# Substitutions at a nanobody interface with a VOC family protein

The target was a VOC family protein from Jeotgalicoccus: MFKKLQSVMVYVEDVEAAKEFWTKKFDFVVKETIELPEDFKGYDLAPNDYAETSMTLFSKDFIRKYSPEVSLETPSLMFEVENIETLYEESKNKGVEVGELVEIPGTKTFNFQDGQGNYFAVGEPVE

The starting binder was a nanobody (VHH): DVQLQASGGGSVQAGGSLRLSCVASQNVSDFKLLGWYRQVPGSQRERVALIFYIFAFAAGSVEGRFTISRDNAKNSIYLQMNNLKPEDSAVYYCRARNVNTYWGQGTQVTVSS

Residues are numbered sequentially along each chain, without an antibody numbering scheme. The site lay mostly on the target's strands and loops. Met9, Ile34, Leu36, Pro37, Phe58 and the helical Phe62 offered nonpolar surface to the aromatic residues of the binder's CDR2. Target Glu32 and Asp44 paired with arginines from CDR3, and Glu32 also met framework Arg47. CDR1 reached target Lys3, Gln6, Glu32 and Ser54, while CDR3 extended to the target loop bearing Tyr50 and Glu52.

All structures and binding changes described here were computed, and none was checked by experiment. Each variant was made from the parent sequence, meaning the best design up to that point, and compared with it.

## 1. Y53L + R97Y

In the binder, Tyr53 of CDR2 rested against target Met9 and Phe58, and Arg97 of CDR3 formed salt bridges with target Glu32 and Asp44. Replacing both was computed to be unfavorable.

Leu53 retained only Met9. Tyr97 lay against target Lys31 and Glu32 and hydrogen-bonded to Asp44, while binder Asp30 gained a backbone hydrogen bond to target Gln6. A neutral phenol probably made a poor replacement for a cation between two carboxylates, although the pairing left each substitution's share unknown.

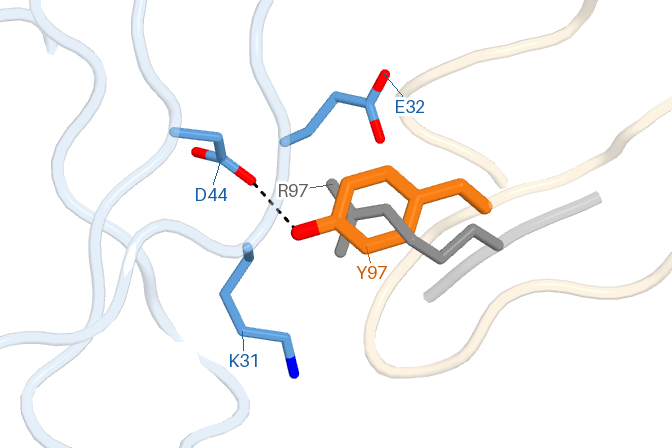
R97Y is shown near target Lys31, Glu32 and Asp44, with the old side chain gray, the new one orange and target residues blue. Throughout, dashed lines are the polar contacts of just the one model drawn; the text goes by what most predictions agree on, which may be fewer bonds.

## 2. F52R

Binder Phe52, in CDR2, sat against Ile34, Asp44, Thr56 and Phe58 on the target's strands. Arginine here was computed to be strongly unfavorable.

The variant could not be placed reliably on the target. Although target Asp44 offered a possible charge partner, the surface was partly nonpolar, and covering it with a guanidinium group would probably carry a high desolvation cost.

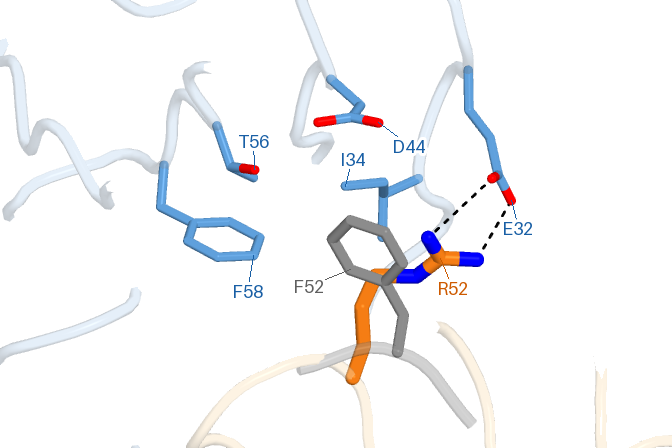
F52R is shown with target Glu32, Ile34, Asp44, Thr56 and Phe58.

## 3. I54E + F55V

These substitutions changed neighbors in CDR2. Ile54 only grazed target Ser67, whereas Phe55 lay against target Phe58 and Phe62. The combination was computed to be highly unfavorable.

No dependable model of the complex emerged. Valine may have been too short to reach the target's aromatic rings, and glutamate may have brought charge too near them, but the two effects could not be separated.

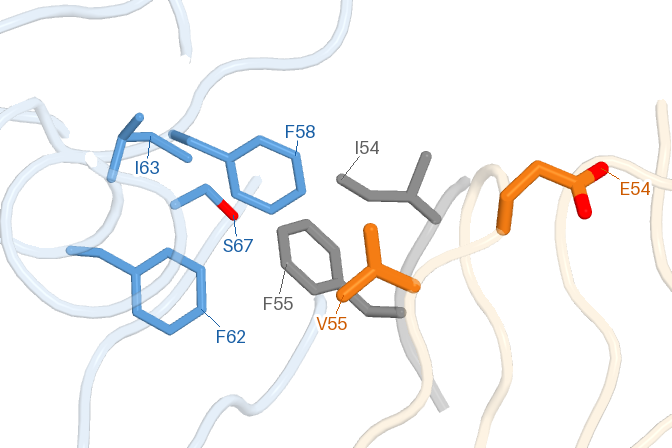
I54E + F55V is shown with target Phe58, Phe62, Ile63 and Ser67.

## 4. K32R + I54P

Lys32 of CDR1 lay along target Gln6 and hydrogen-bonded to its backbone and to target Ser54. Binder Ile54 had only its marginal contact with target Ser67. This variant was computed to be unfavorable.

Arg32 contacted target Gln6 and Ser7, with its hydrogen bonds now going to Ser7 and Thr56. Pro54 brushed target Met9, and neighboring binder Tyr53 lost its contacts with Met9 and Phe58. The larger cation may have fitted the polar site less well, or proline may have distorted CDR2.

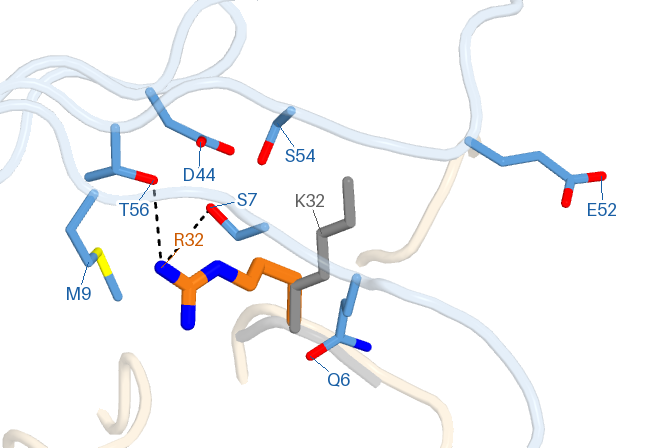
K32R is shown among target Gln6, Ser7, Met9, Asp44, Glu52, Ser54 and Thr56.

## 5. F52T

Threonine replaced the binder's Phe52 ring, which had covered target Ile34, Asp44, Thr56 and Phe58. The change was computed to be unfavorable by a wide margin.

Its contacts could not be assigned with confidence. Since a small neutral residue and a long charged one had both fared poorly, the likely common cause was the loss of a broad hydrophobic face against the strands.

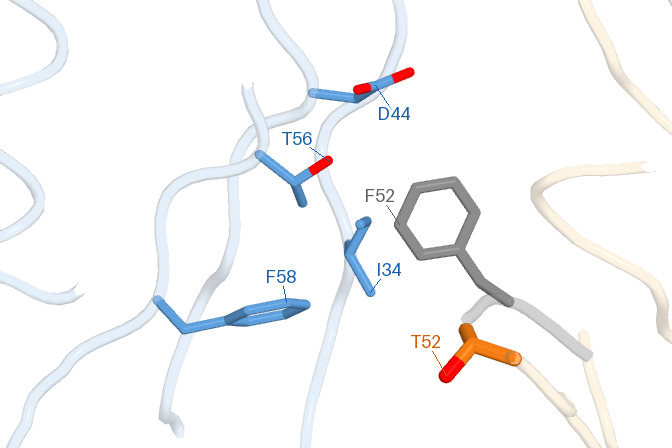
F52T is shown beside target Ile34, Asp44, Thr56 and Phe58.

## 6. Y53W + F55M

Binder Tyr53 and Phe55 shared target Phe58, with the former also touching Met9 and the latter Phe62. Exchanging them for tryptophan and methionine was computed to be unfavorable.

The bound arrangement was uncertain. Both replacements were hydrophobic, so the outcome suggested that shape also mattered: an indole needs more room than a phenol, and a flexible thioether lacks the flat face of a phenyl ring.

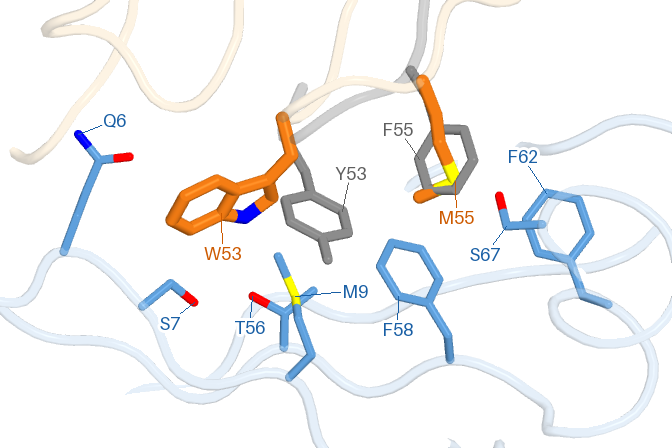
Y53W + F55M is shown with target residues including Met9, Phe58 and Phe62.

## 7. Y53R

Here binder Tyr53, the partner of target Met9 and Phe58, was changed alone. Arginine was computed to be unfavorable.

Arg53 kept the Met9 contact and hydrogen-bonded to both the backbone and the side chain of target Ser7. Neither it nor binder Phe52 now lay against target Phe58. Interface hydrogen bonds replace bonds to water, so the new ones may not have repaid the cost of putting a charge beside a methionine.

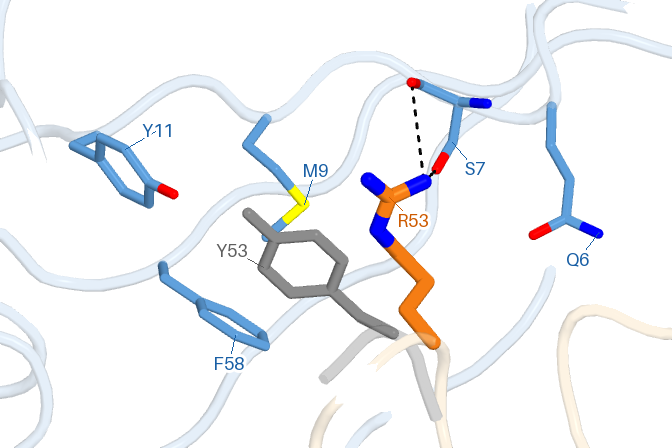
Y53R is shown with target Gln6, Ser7, Met9, Tyr11 and Phe58.

## 8. K32T

Binder Lys32 reached from CDR1 to hydrogen-bond with target Ser54 and the backbone of Gln6. Shortening it to threonine was computed to be strongly unfavorable.

The prediction gave no trustworthy binding geometry. Threonine can form hydrogen bonds, but its hydroxyl sits close to the main chain and probably could not span the distance covered by lysine.

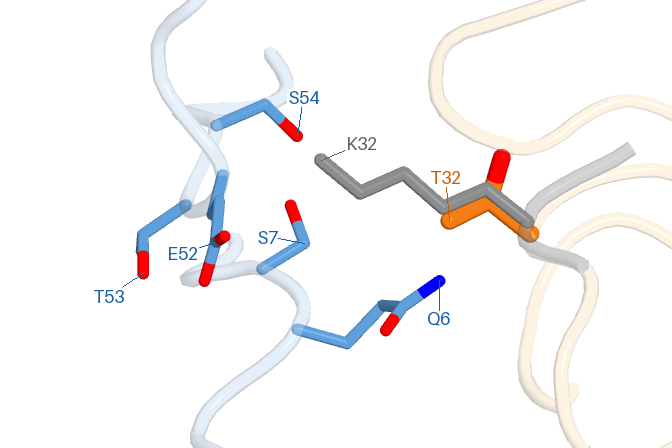
K32T is shown near target Gln6, Ser7, Glu52, Thr53 and Ser54.

## 9. F31Y + F55M

Phe31 of CDR1 made only glancing contact with target Gln6, while Phe55 of CDR2 met target Phe58 and Phe62. Together, the substitutions were computed to be unfavorable.

The new contacts remained unresolved. F55M had now appeared in two unfavorable variants, consistent with a preference for a ring at that position, though each time another substitution could have been responsible.

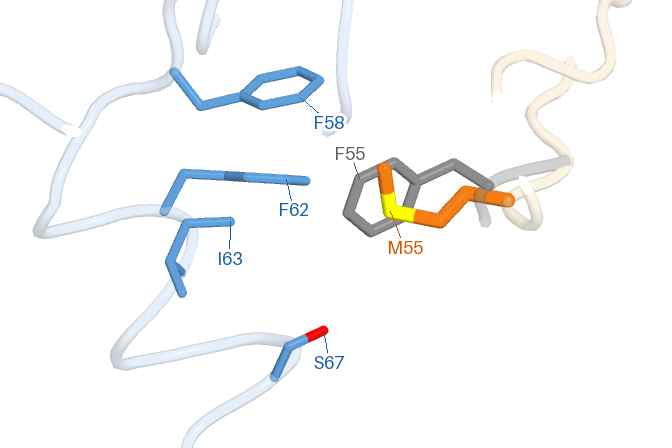
F55M is shown beside target Phe58, Phe62, Ile63 and Ser67.

## 10. F57Y

Binder Phe57, in CDR2, leaned on target Leu36, Pro37 and Phe62. Adding a hydroxyl to its ring was computed to be unfavorable.

Tyr57 kept Leu36 and Pro37 and touched target Glu35 in place of Phe62. Binder Tyr53 also parted from target Phe58. The hydroxyl may have shifted how the loop sat, but these modest changes did not clearly explain the outcome.

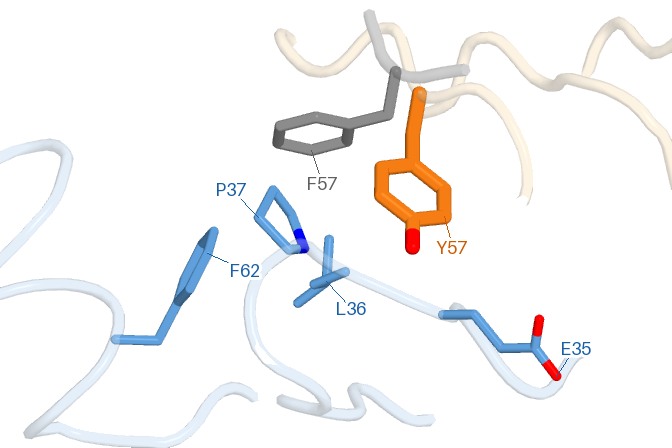
F57Y is shown with target Glu35, Leu36, Pro37 and Phe62.

## 11. K32G

Glycine removed the side chain of binder Lys32, which had lain along target Gln6 and bonded to its backbone and to Ser54. The effect was computed to be highly unfavorable.

No reliable complex was obtained. Glycine may have loosened CDR1, but the similar result with threonine pointed to the loss of a long, positively charged hydrogen-bond donor. The milder penalty for the variant containing Arg32 fitted that reading.

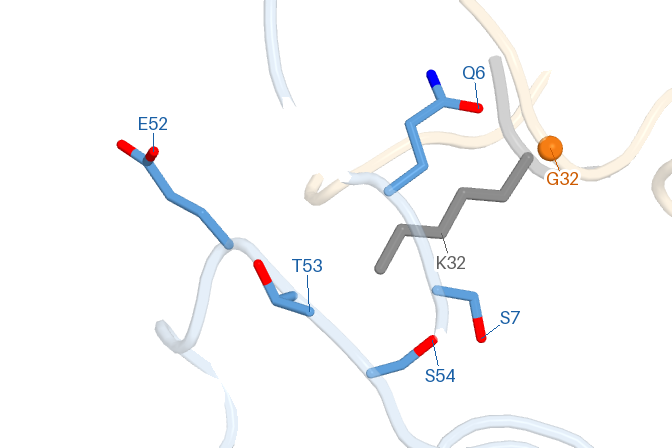
K32G is shown with target Gln6, Ser7, Glu52, Thr53 and Ser54.

## 12. L50F + F57E

In CDR2, Leu50 scarcely reached target Ile34, and Phe57 contacted target Leu36, Pro37 and Phe62. This pair was computed to be favorable, and both substitutions entered the parent sequence.

Phe50 settled against target Ile34 and Glu35, while Glu57 retained only Pro37. Binder Phe55 picked up target Leu36, and binder Tyr53 lost Phe58. The larger ring at position 50 plausibly filled space that leucine had left open, with Phe55 taking over some of the surface vacated by Phe57. This variant alone could not assign the gain to either substitution.

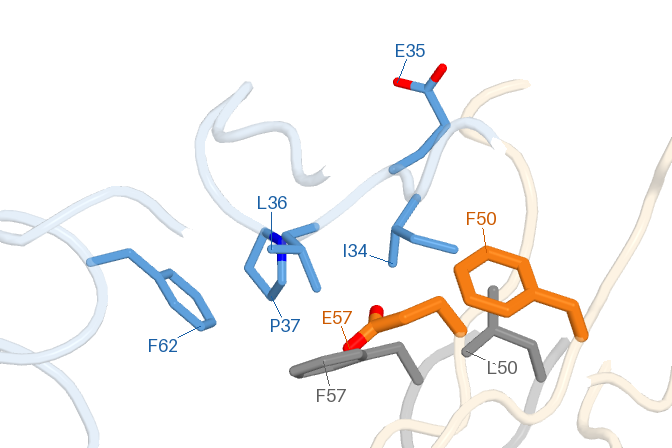
L50F + F57E is shown with target Ile34, Glu35, Leu36, Pro37 and Phe62.

## 13. N98Y

Asn98 of CDR3 lay at the fringe of the interface, just brushing target Lys4. Tyrosine was computed to be favorable and was carried forward alongside Phe50 and Glu57.

Tyr98 lay against target Lys4, Gln6 and Glu52 and hydrogen-bonded to the Glu52 backbone. Those polar side chains all contain methylene groups on which a ring can rest. Tyrosine probably suited them because it combined that packing with a hydrogen bond, at a position with little existing contact to lose.

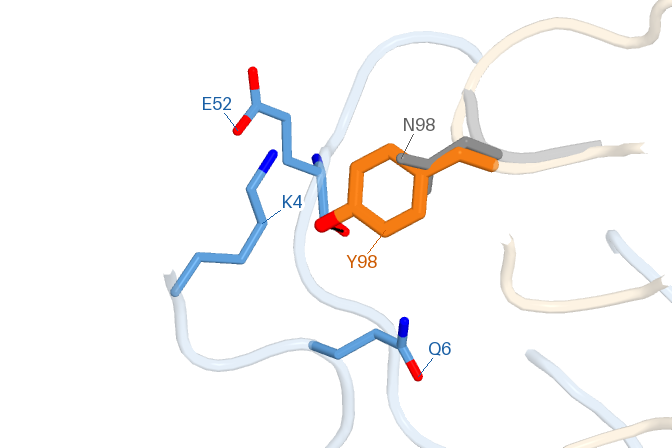
N98Y is shown among target Lys4, Gln6 and Glu52.

## 14. F31I + Y53P

In the updated parent sequence, binder Phe31 grazed target Gln6 and binder Tyr53 rested on target Met9. The double substitution was computed to be strongly unfavorable.

Ile31 remained marginal at Gln6, and Pro53 only skimmed Gln6 and Met9. Binder Asp30 gained packing against target Lys3 and a backbone hydrogen bond to Gln6. Proline may have cost both side-chain contact and CDR2 shape, although a role for Phe31 in supporting CDR1 could not be excluded.

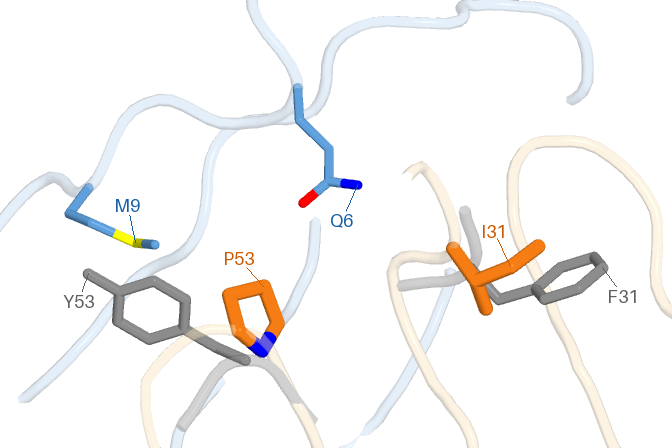
F31I + Y53P is shown near target Gln6 and Met9.

## 15. F55K + R95L

Binder Phe55 now contacted target Leu36, Phe58 and Phe62, and Arg95 of CDR3 formed a salt bridge with target Glu32. Changing both was computed to be unfavorable by a large margin.

The variant's position on the target was uncertain. It put a charge where the target was nonpolar and a hydrocarbon where the target was acidic, and either mismatch could have accounted for the result.

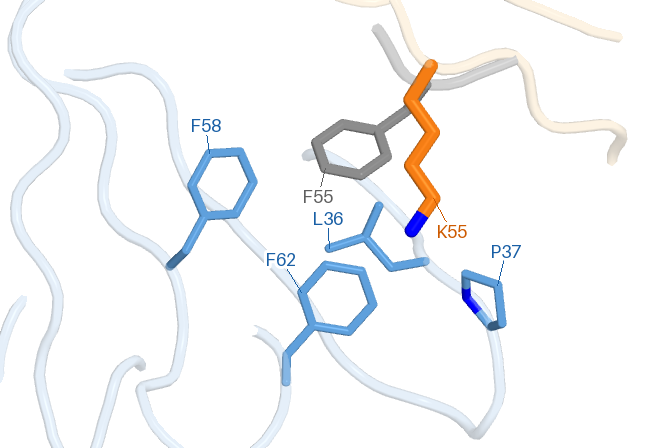
F55K is shown with target Leu36, Pro37, Phe58 and Phe62, with the variant superimposed on the earlier design's pose.

## 16. F50L

Binder Phe50, which lay against target Ile34, was returned to leucine while Glu57 and Tyr98 stayed. The reversion was computed to be highly unfavorable, so the parent sequence kept Phe50.

Leu50 made no consistent contact with the target. This comparison isolated position 50 and supported the inference that the ring's reach to Ile34 mattered. It did not establish whether Glu57 helped or was merely tolerated.

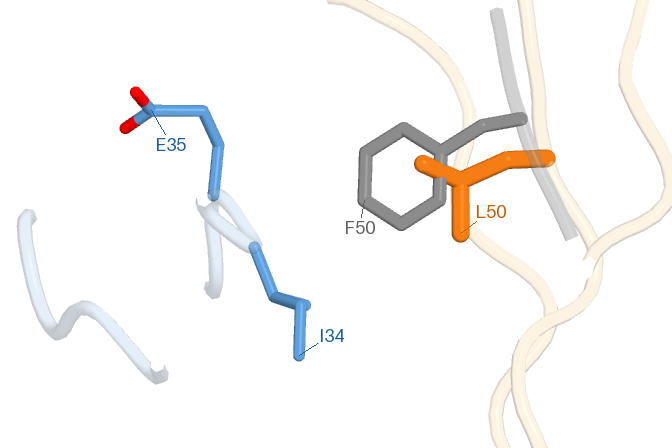
F50L is shown beside target Ile34 and Glu35.

## 17. R97D + Y98S

In CDR3, Arg97 bridged target Glu32 and Asp44, while Tyr98 contacted target Lys4, Gln6 and Glu52. Their replacement was computed to be strongly unfavorable.

The complex could not be modelled with confidence. Aspartate would be expected to repel the two target carboxylates, and serine would retain a hydroxyl without the ring that had positioned it. Both changes may have contributed.

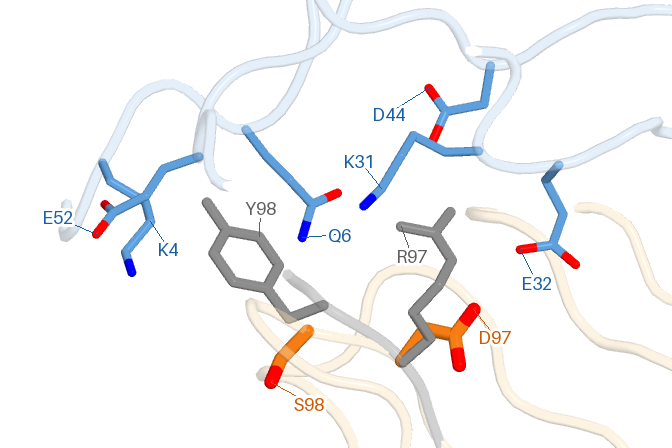
R97D + Y98S is shown overlaid on the earlier design's pose, with target Lys4, Gln6, Lys31, Glu32, Asp44 and Glu52.

## 18. R97Q + V99A

Binder Arg97 paired with target Glu32 and Asp44, and nearby Val99 touched Tyr50 and Glu52 in a target loop. This variant was computed to be very unfavorable.

No clear binding arrangement was found. Glutamine can donate hydrogen bonds but cannot form salt bridges, and alanine offers less surface than valine, so the penalty may have combined lost charge pairing with lost packing.

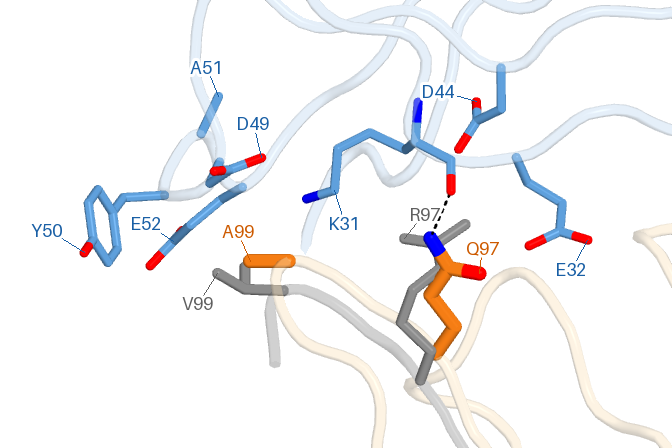
R97Q + V99A is shown with target residues including Glu32, Asp44, Tyr50 and Glu52.

## 19. R97Y

Binder Arg97, with its salt bridges to target Glu32 and Asp44, was now replaced on its own. Tyrosine was computed to be strongly unfavorable.

Tyr97 touched target Lys31 and hydrogen-bonded to Asp44. Binder Lys32 formed a salt bridge with Asp44 but gave up the hydrogen bonds it had made in the parent sequence to the backbones of target Gln6 and Glu52. Binder Phe52 gained contact with target Phe58, and binder Tyr53 bonded to target Ser7. These gains apparently could not replace a cation between the two acids, an inference consistent with every substitution tried at position 97.

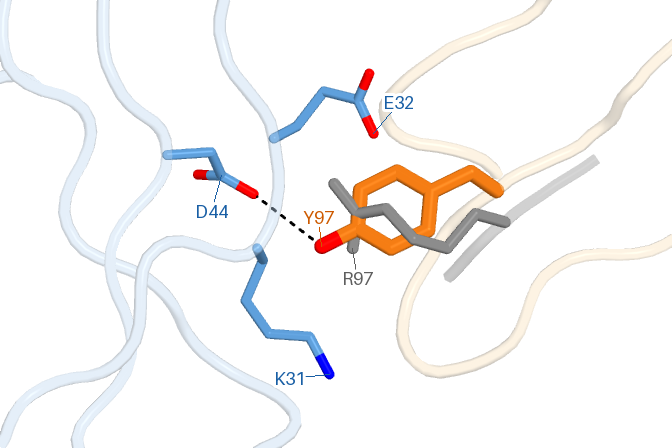
R97Y is shown beside target Lys31, Glu32 and Asp44.

## The resulting design and what the predictions favor

The best design carried L50F + F57E + N98Y: DVQLQASGGGSVQAGGSLRLSCVASQNVSDFKLLGWYRQVPGSQRERVAFIFYIFAEAAGSVEGRFTISRDNAKNSIYLQMNNLKPEDSAVYYCRARYVNTYWGQGTQVTVSS

Relative to the starting nanobody, it was computed to be strongly favorable. Its interface was predicted with moderate confidence, and whether it binds in reality remains unknown.

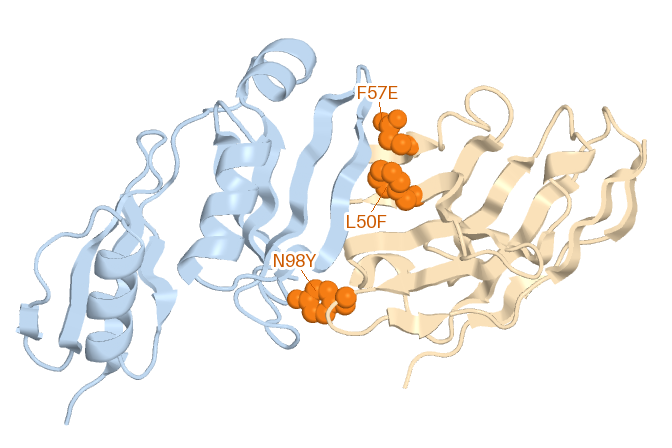
The whole final complex is shown with the target pale blue, the binder pale orange and the side chains that differ from the start as orange spheres.

Against the target's nonpolar surface, the predictions favored aromatic side chains in CDR2. Single substitutions supported binder Phe50 against target Ile34, Phe52 over target Ile34, Asp44 and Thr56, and Tyr53 against target Met9. Binder Phe55 appeared to suit target Leu36, Phe58 and Phe62, although it was never changed alone. Position 57 accepted glutamate when accompanied by Phe50.

At the polar parts of the site, the predictions favored long cations: binder Arg97 between target Glu32 and Asp44, and binder Lys32 reaching target Ser54 and the backbones of Gln6 and Glu52. Tyrosine at binder position 98 added both packing and a hydrogen bond beside target Lys4, Gln6 and Glu52. Binder Asp30, Arg47 and Arg95 supplied further modelled salt bridges, and Leu33 and Val99 further packing, but their individual contributions were not tested.

The predictions argued against shortening binder Lys32, removing the charge of Arg97, or giving up the rings at positions 50, 52 and 53. Variants with proline at position 53 or 54, or a nonaromatic residue at 55, also fared poorly, always in combination with another change. Overall, they favored keeping the aromatic and charged core of the interface and extending it with rings at positions 50 and 98, where the original side chains had hardly reached the target.